# Editing a nanobody against a Hyphomicrobiales RNA-binding protein

The target was an RNA-binding protein from Hyphomicrobiales, possibly a single domain of it.

Target sequence: MGRRGSSREPDAGDSGGLDTLRLDKWIWFARFQRAREACAELVRKGHVRVNGRRVTQPGSVVRIGDVLTLALPGETRVVEVISLAERREGSEAAAMLYRILESSSRQGRKND

Starting nanobody, numbered sequentially along the chain: QVQLVESGGGSVQPGGSLRLSCVVSGYTSNIIAYGWFRQVPGKGLEWVSGISRSSGKTYYADSVKGRFTISQDNAKNTVYLQMNSLKPEDTAMYYCAAIVALGGGELVEEYWGKGTQVTVSS

All structures and changes in binding described here were predicted by computation, and none was confirmed by measurement.

## 1. Val108→Tyr

Once Val108→Tyr was introduced into CDR3, the nanobody was predicted to become a far weaker binder. Val108 had hydrogen-bonded through its backbone to target Arg77, and with tyrosine no reliable binding arrangement emerged. Tyrosine has the same backbone groups, so the large ring may have kept the loop from sitting properly. The starting design remained the parent sequence.

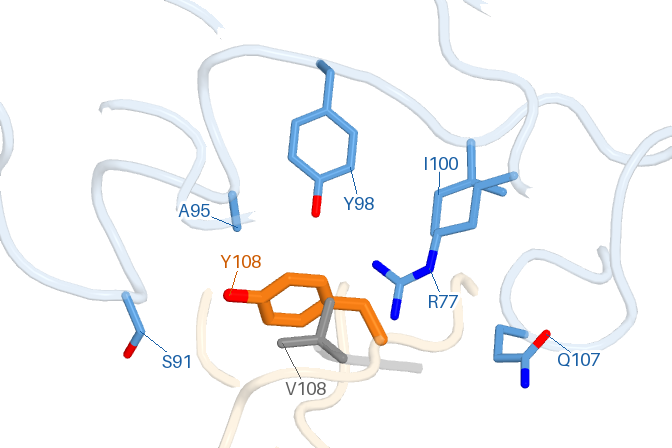
Val108→Tyr near target Arg77, Ala95, Tyr98 and Ile100, with the old side chain gray, the new one orange and target residues blue. Dashes in these pictures mark polar contacts in a single prediction; some don't hold up in repeat predictions, and the text doesn't count them.

## 2. Ser52→His

Ser52→His left the nanobody a much weaker binder in the prediction. This CDR2 serine had rested against Glu92 on a target helix, whereas the variant could not be placed with confidence. Histidine can pair with a carboxylate, but its ring probably needed more room than the site offered. The edit was dropped.

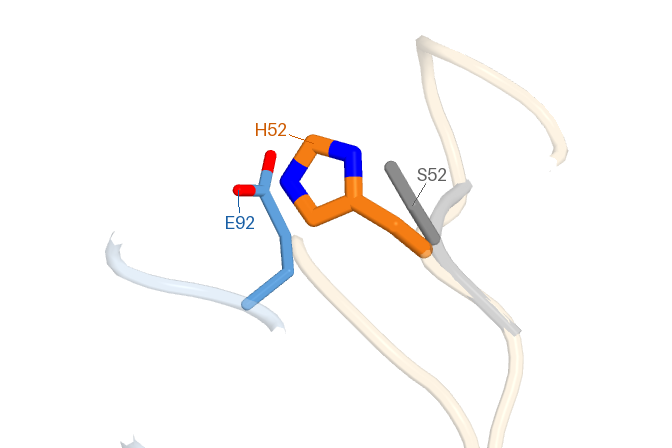
Ser52→His beside target Glu92, with the variant laid onto the earlier design's pose.

## 3. Glu106→Leu

Introduced into CDR3, Glu106→Leu gave an improved predicted affinity. The glutamate had lain against target Arg31 and formed a salt bridge with it. Leucine gave up that charge pair but touched more of the same target loop, at Arg31, Gln33 and Arg34.

Arginine and glutamine carry methylene groups beneath their polar tips, and covering these was plausibly worth more than an exposed salt bridge. This design became the parent sequence.

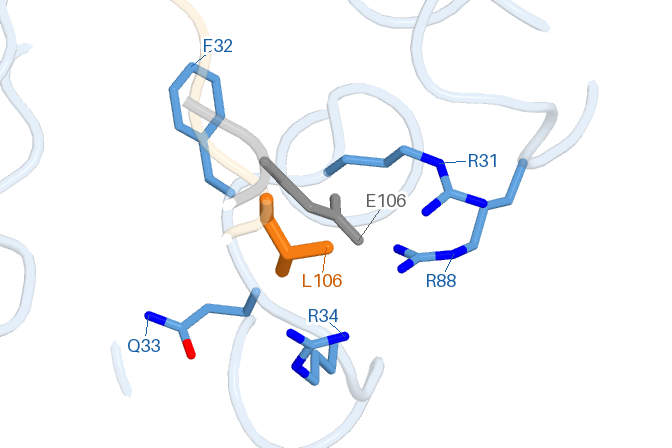
Glu106→Leu against target Arg31, Phe32, Gln33 and Arg34.

## 4. Leu106→Thr

Leu106→Thr was likely a setback, according to the prediction. Threonine made a hydrogen bond to the backbone of target Arg31 but lost leucine's packing across Arg31, Gln33 and Arg34. As with glutamate, a polar contact seemed to be worth less here than broad nonpolar coverage. Leu106 was kept.

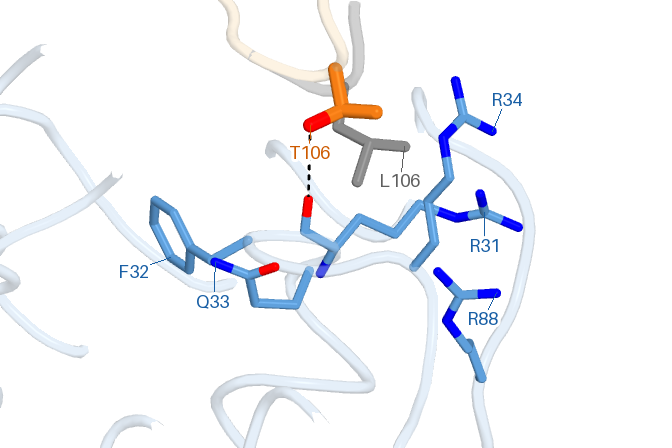
Leu106→Thr beside target Arg31, Phe32, Gln33 and Arg34.

## 5. Ala33→Leu

With Ala33→Leu in CDR1, the modelled binder became far weaker. Alanine had sat against target Glu92, and the leucine variant yielded no dependable model of the complex. A site that suits a methyl group may have no space for a branched extension. The parent sequence was unchanged.

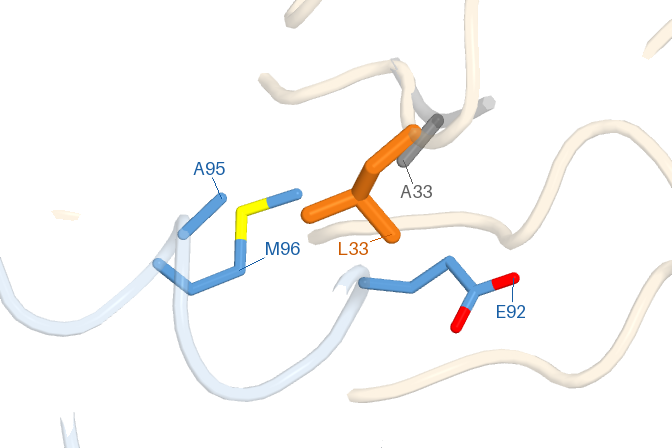
Ala33→Leu near target Glu92, Ala95 and Met96, with the variant laid onto the earlier design's pose.

## 6. Val108→Glu

Val108→Glu left the nanobody a far weaker predicted binder. Valine's backbone hydrogen bond to target Arg77 gave way to an uncertain placement of the whole binder. An acid near an arginine can look attractive, but glutamate and tyrosine are both longer and more polar than valine, and either property could have disturbed the fit. Val108 stayed.

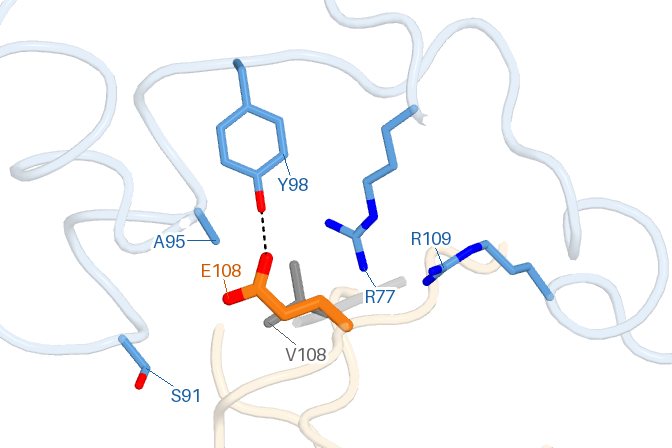
Val108→Glu near target Arg77, Ala95, Tyr98 and Arg109.

## 7. Glu110→Trp

Introduced into CDR3, Glu110→Trp severely compromised the computed affinity. The glutamate had nestled against Arg99 and Ile100 on a target strand and hydrogen-bonded to the backbone of Ile100. No trustworthy arrangement was found with tryptophan, whose bulky, rigid indole was probably unable to reproduce that close polar fit. The edit was discarded.

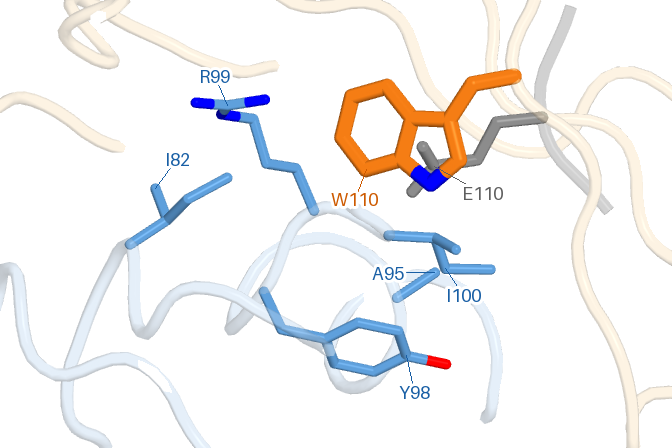
Glu110→Trp near target Ala95, Tyr98, Arg99 and Ile100.

## 8. Ile32→Gln

Ile32→Gln was predicted to be a major setback. This CDR1 isoleucine had leaned on target Glu92, and the glutamine variant had no well-defined position on the target. Isoleucine may have supplied useful nonpolar surface or helped to shape its own loop, but the contacts did not distinguish these explanations. Ile32 was retained.

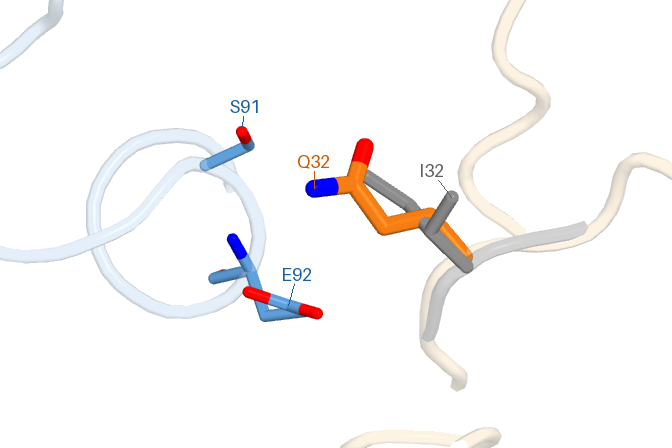
Ile32→Gln near target Ser91 and Glu92, with the variant laid onto the earlier design's pose.

## 9. Asn30→Ser

Once Asn30→Ser was introduced, the modelled binder became neither tighter nor weaker. Neither residue at this CDR1 position made a lasting contact with the target. Nearby, binder Ile32 lost its contact with target Glu92 at no evident cost, which suggested that this contact alone did not explain the need for isoleucine. The edit was not carried forward.

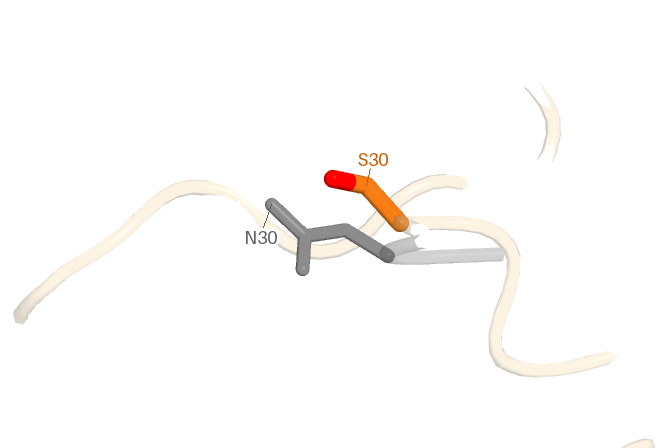
Asn30→Ser, with no target residue close enough to be drawn.

## 10. Ile99→Leu

Ile99→Leu in CDR3 left a binder that was expected to be much weaker. Isoleucine had pressed against Ala95 on the target helix, while the leucine variant could not be docked convincingly. The two residues are isomers, so the likely cause was shape: isoleucine branches at the β-carbon and leucine one carbon farther out. The parent sequence kept Ile99.

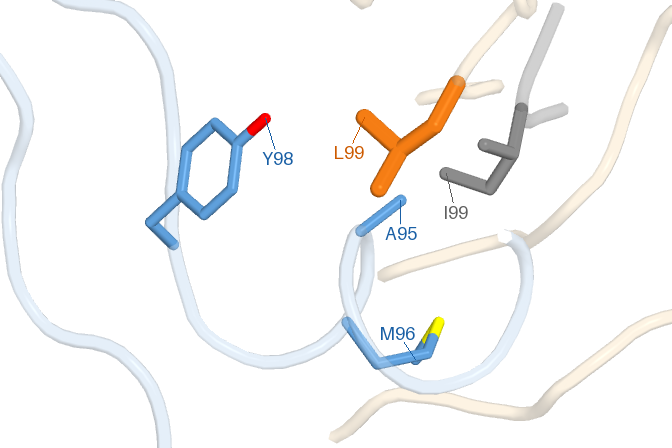
Ile99→Leu near target Ala95, Met96 and Tyr98.

## 11. Glu109→Asp

Introduced into CDR3, Glu109→Asp improved the modelled affinity. The glutamate had only grazed target Ile100. Aspartate formed a salt bridge with the target's Arg109, near its C-terminus, and the binder shifted on the target.

Shortening the side chain by one methylene may have placed the charge better, although the shift could also have contributed. This design, carrying Leu106 and Asp109, became the parent sequence.

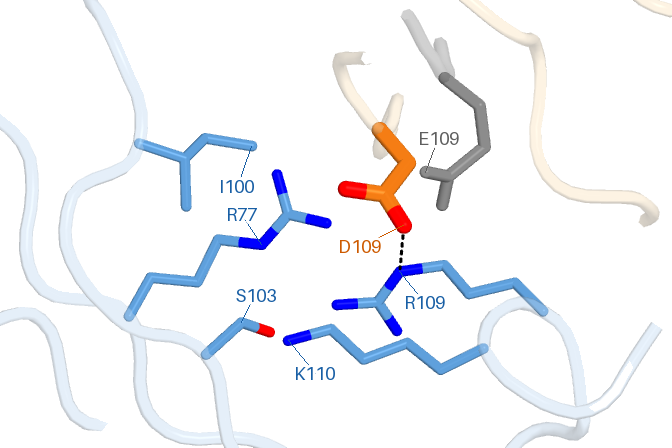
Glu109→Asp near target Arg77, Ile100, Arg109 and Lys110.

## 12. Val108→Asp

Val108→Asp was likely a large setback in computed binding. Where valine had supported the backbone hydrogen bond to target Arg77, aspartate left no credible binding geometry. Aspartate is close to valine in size, so bulk alone could not account for the losses at this position. Taken together, tyrosine, glutamate and aspartate pointed to a need for a compact, nonpolar side chain. Valine again stayed.

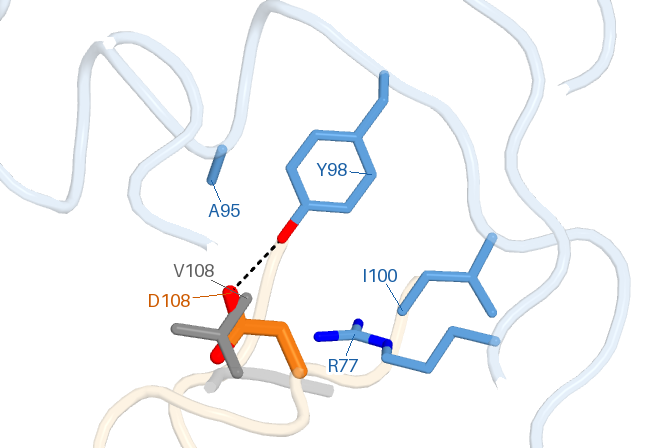
Val108→Asp near target Arg77, Ala95, Tyr98 and Ile100.

## 13. Gly35→Leu

After Gly35→Leu was introduced into CDR1, the binder became far weaker in the prediction. Glycine had made only a glancing contact with target Met96, and leucine lay firmly against it. The binder moved: its Tyr59 also reached Met96 and its Asp109 gained a salt bridge to target Arg77, while framework Leu45 lost target Ile82.

Despite those added contacts, the new side chain may have wedged the binder out of a better overall fit. Gly35 was kept.

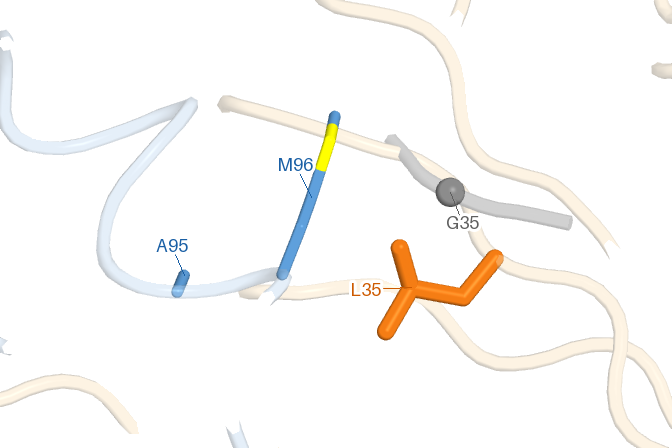
Gly35→Leu beside target Ala95 and Met96.

## 14. Glu110→Gln

Glu110→Gln left the nanobody a stronger predicted binder. Glutamate had contacted target Arg99 and Ile100, hydrogen-bonding to the backbone of the latter. With a shift in the binder's position, glutamine hydrogen-bonded to the backbones of target Ala95, Tyr98 and Ile100 and lay against Tyr98 and Ile100.

An amide can donate hydrogen bonds to backbone carbonyls, which a charged carboxylate cannot. Glutamine probably exploited this while keeping the slender shape that tryptophan lacked. Gln110 joined Leu106 and Asp109 in the new parent sequence.

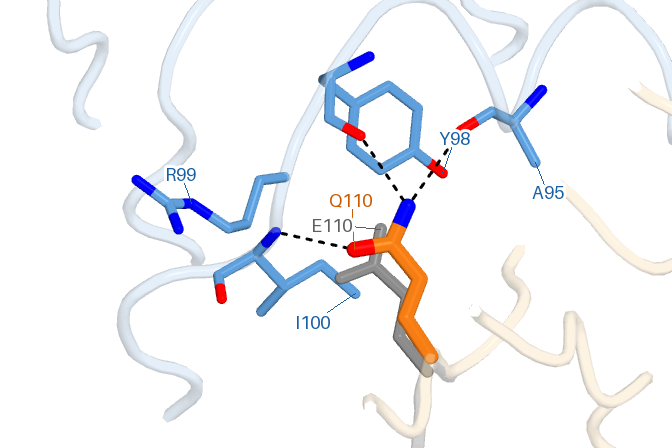
Glu110→Gln beside target Ala95, Tyr98, Arg99 and Ile100.

## 15. Asp109→Leu

Introduced into this parent sequence, Asp109→Leu sharply compromised the predicted affinity. Binder Asp109 had by now been resting on target Arg106 and forming a salt bridge with it. Leucine merely brushed target Ile82, Ala95, Met96 and Tyr98 in a shifted complex.

Binder Ile99 gained contact with target Met96, but Leu45 lost target Ile82 and Arg99, and Ser52 lost target Glu92. Like charges also drew together, binder Asp62 near target Glu86 and binder Lys65 near target Arg87. The short acid had apparently helped to hold the binder's orientation, and it was retained.

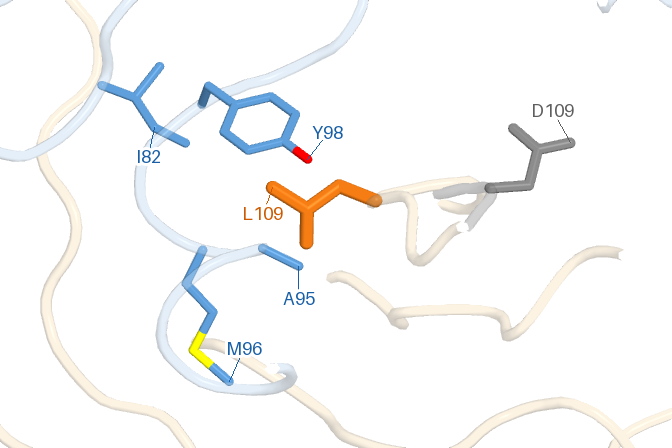
Asp109→Leu near target Ile82, Ala95, Met96 and Tyr98, with the old binder laid onto the new pose.

## 16. Gly50→Tyr

Gly50→Tyr in CDR2 was likely a wash for predicted binding. Glycine had scarcely reached target Met96, whereas tyrosine spread over Glu92, Ala93 and Met96. Binder Ile99 also gained Met96, but Ser52 lost its contact with target Glu92. There was evidently room for a ring, though the gains and the loss may have cancelled. The parent sequence kept glycine.

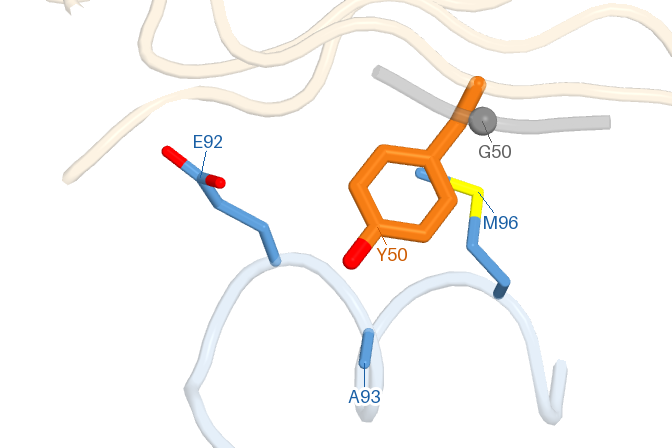
Gly50→Tyr against target Glu92, Ala93 and Met96.

## 17. Tyr59→Ile

Once Tyr59→Ile was introduced into CDR2, computed binding was about the same. Both side chains rested on target Ala93. This contact seemed to need only some nonpolar surface, with no particular role for the ring or its hydroxyl. The edit was not adopted.

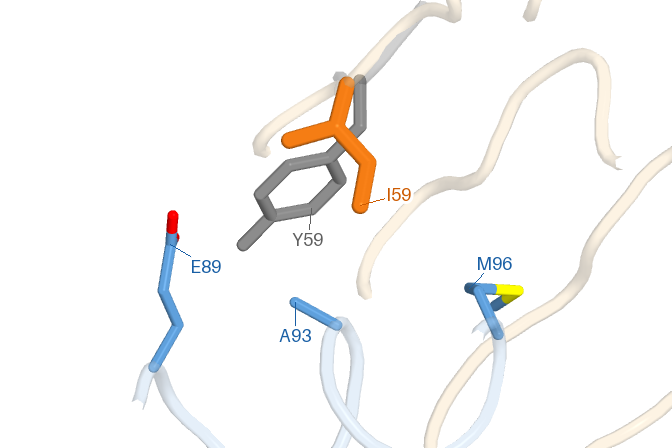
Tyr59→Ile near target Glu89, Ala93 and Met96.

## 18. Tyr34→Phe

Tyr34→Phe left the nanobody an equally good binder in the model. Both versions of this CDR1 residue had only marginal contact with target Met96, so the hydroxyl appeared to add little to the interface. The parent sequence stayed as it was.

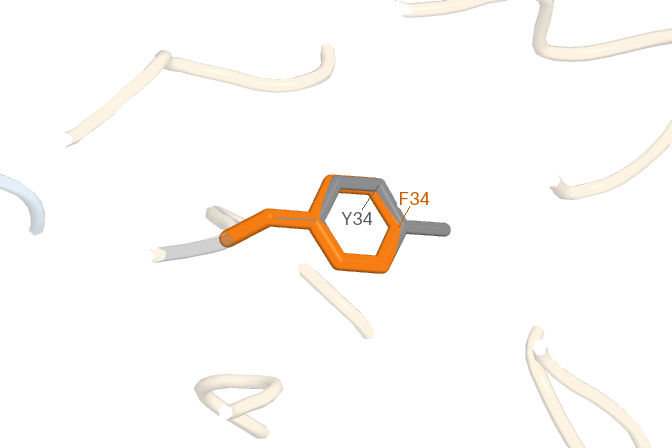
Tyr34→Phe, with no target residue close enough to be drawn.

## The final design

The best sequence was design 14, which combined Glu106→Leu, Glu109→Asp and Glu110→Gln, all in CDR3. It was predicted to bind far better than the starting nanobody, and its interface was modelled with confidence.

Final sequence: QVQLVESGGGSVQPGGSLRLSCVVSGYTSNIIAYGWFRQVPGKGLEWVSGISRSSGKTYYADSVKGRFTISQDNAKNTVYLQMNSLKPEDTAMYYCAAIVALGGGLLVDQYWGKGTQVTVSS

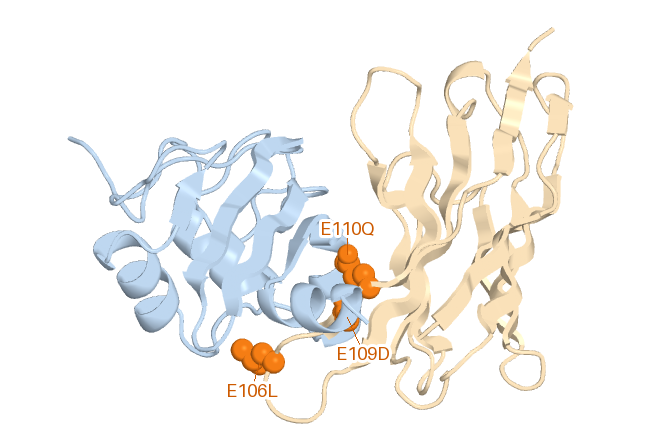
The whole final complex, with the target pale blue, the binder pale orange and the side chains that differ from the start as orange spheres.

## What the predictions favored for this target

Much of the interface was carried by CDR3. The predictions favored leucine at binder position 106, covering the target loop from Arg31 to Arg34. Position 108 favored a compact, nonpolar valine, with its backbone bonded to target Arg77. Position 109 favored a short acid within reach of the target's C-terminal arginines, and position 110 a neutral amide able to bond to the backbone of target Ala95, Tyr98 and Ile100.

Against the target helix bearing Glu92 and Ala95, the predictions favored small residues at binder positions 33, 35 and 52, and isoleucine at 32 and 99. Further contacts came from binder Leu107, on target Phe32, Leu72, Glu75 and Arg77, and from framework Phe37, Leu45, Trp47 and Trp112, which together covered target Ile82, Met96 and Arg99. These residues were never edited, so their preferences remained untested. The edits tried at binder positions 30, 34, 50 and 59 made little predicted difference.

The changes to avoid, by these predictions, were added bulk at binder positions 33, 35, 52 and 110, polar replacements at 32, 106 and 108, altered branching at 99, and loss of the acid at 109. Extra contacts alone were no guarantee of better predicted binding, since they could come at the expense of the fit elsewhere.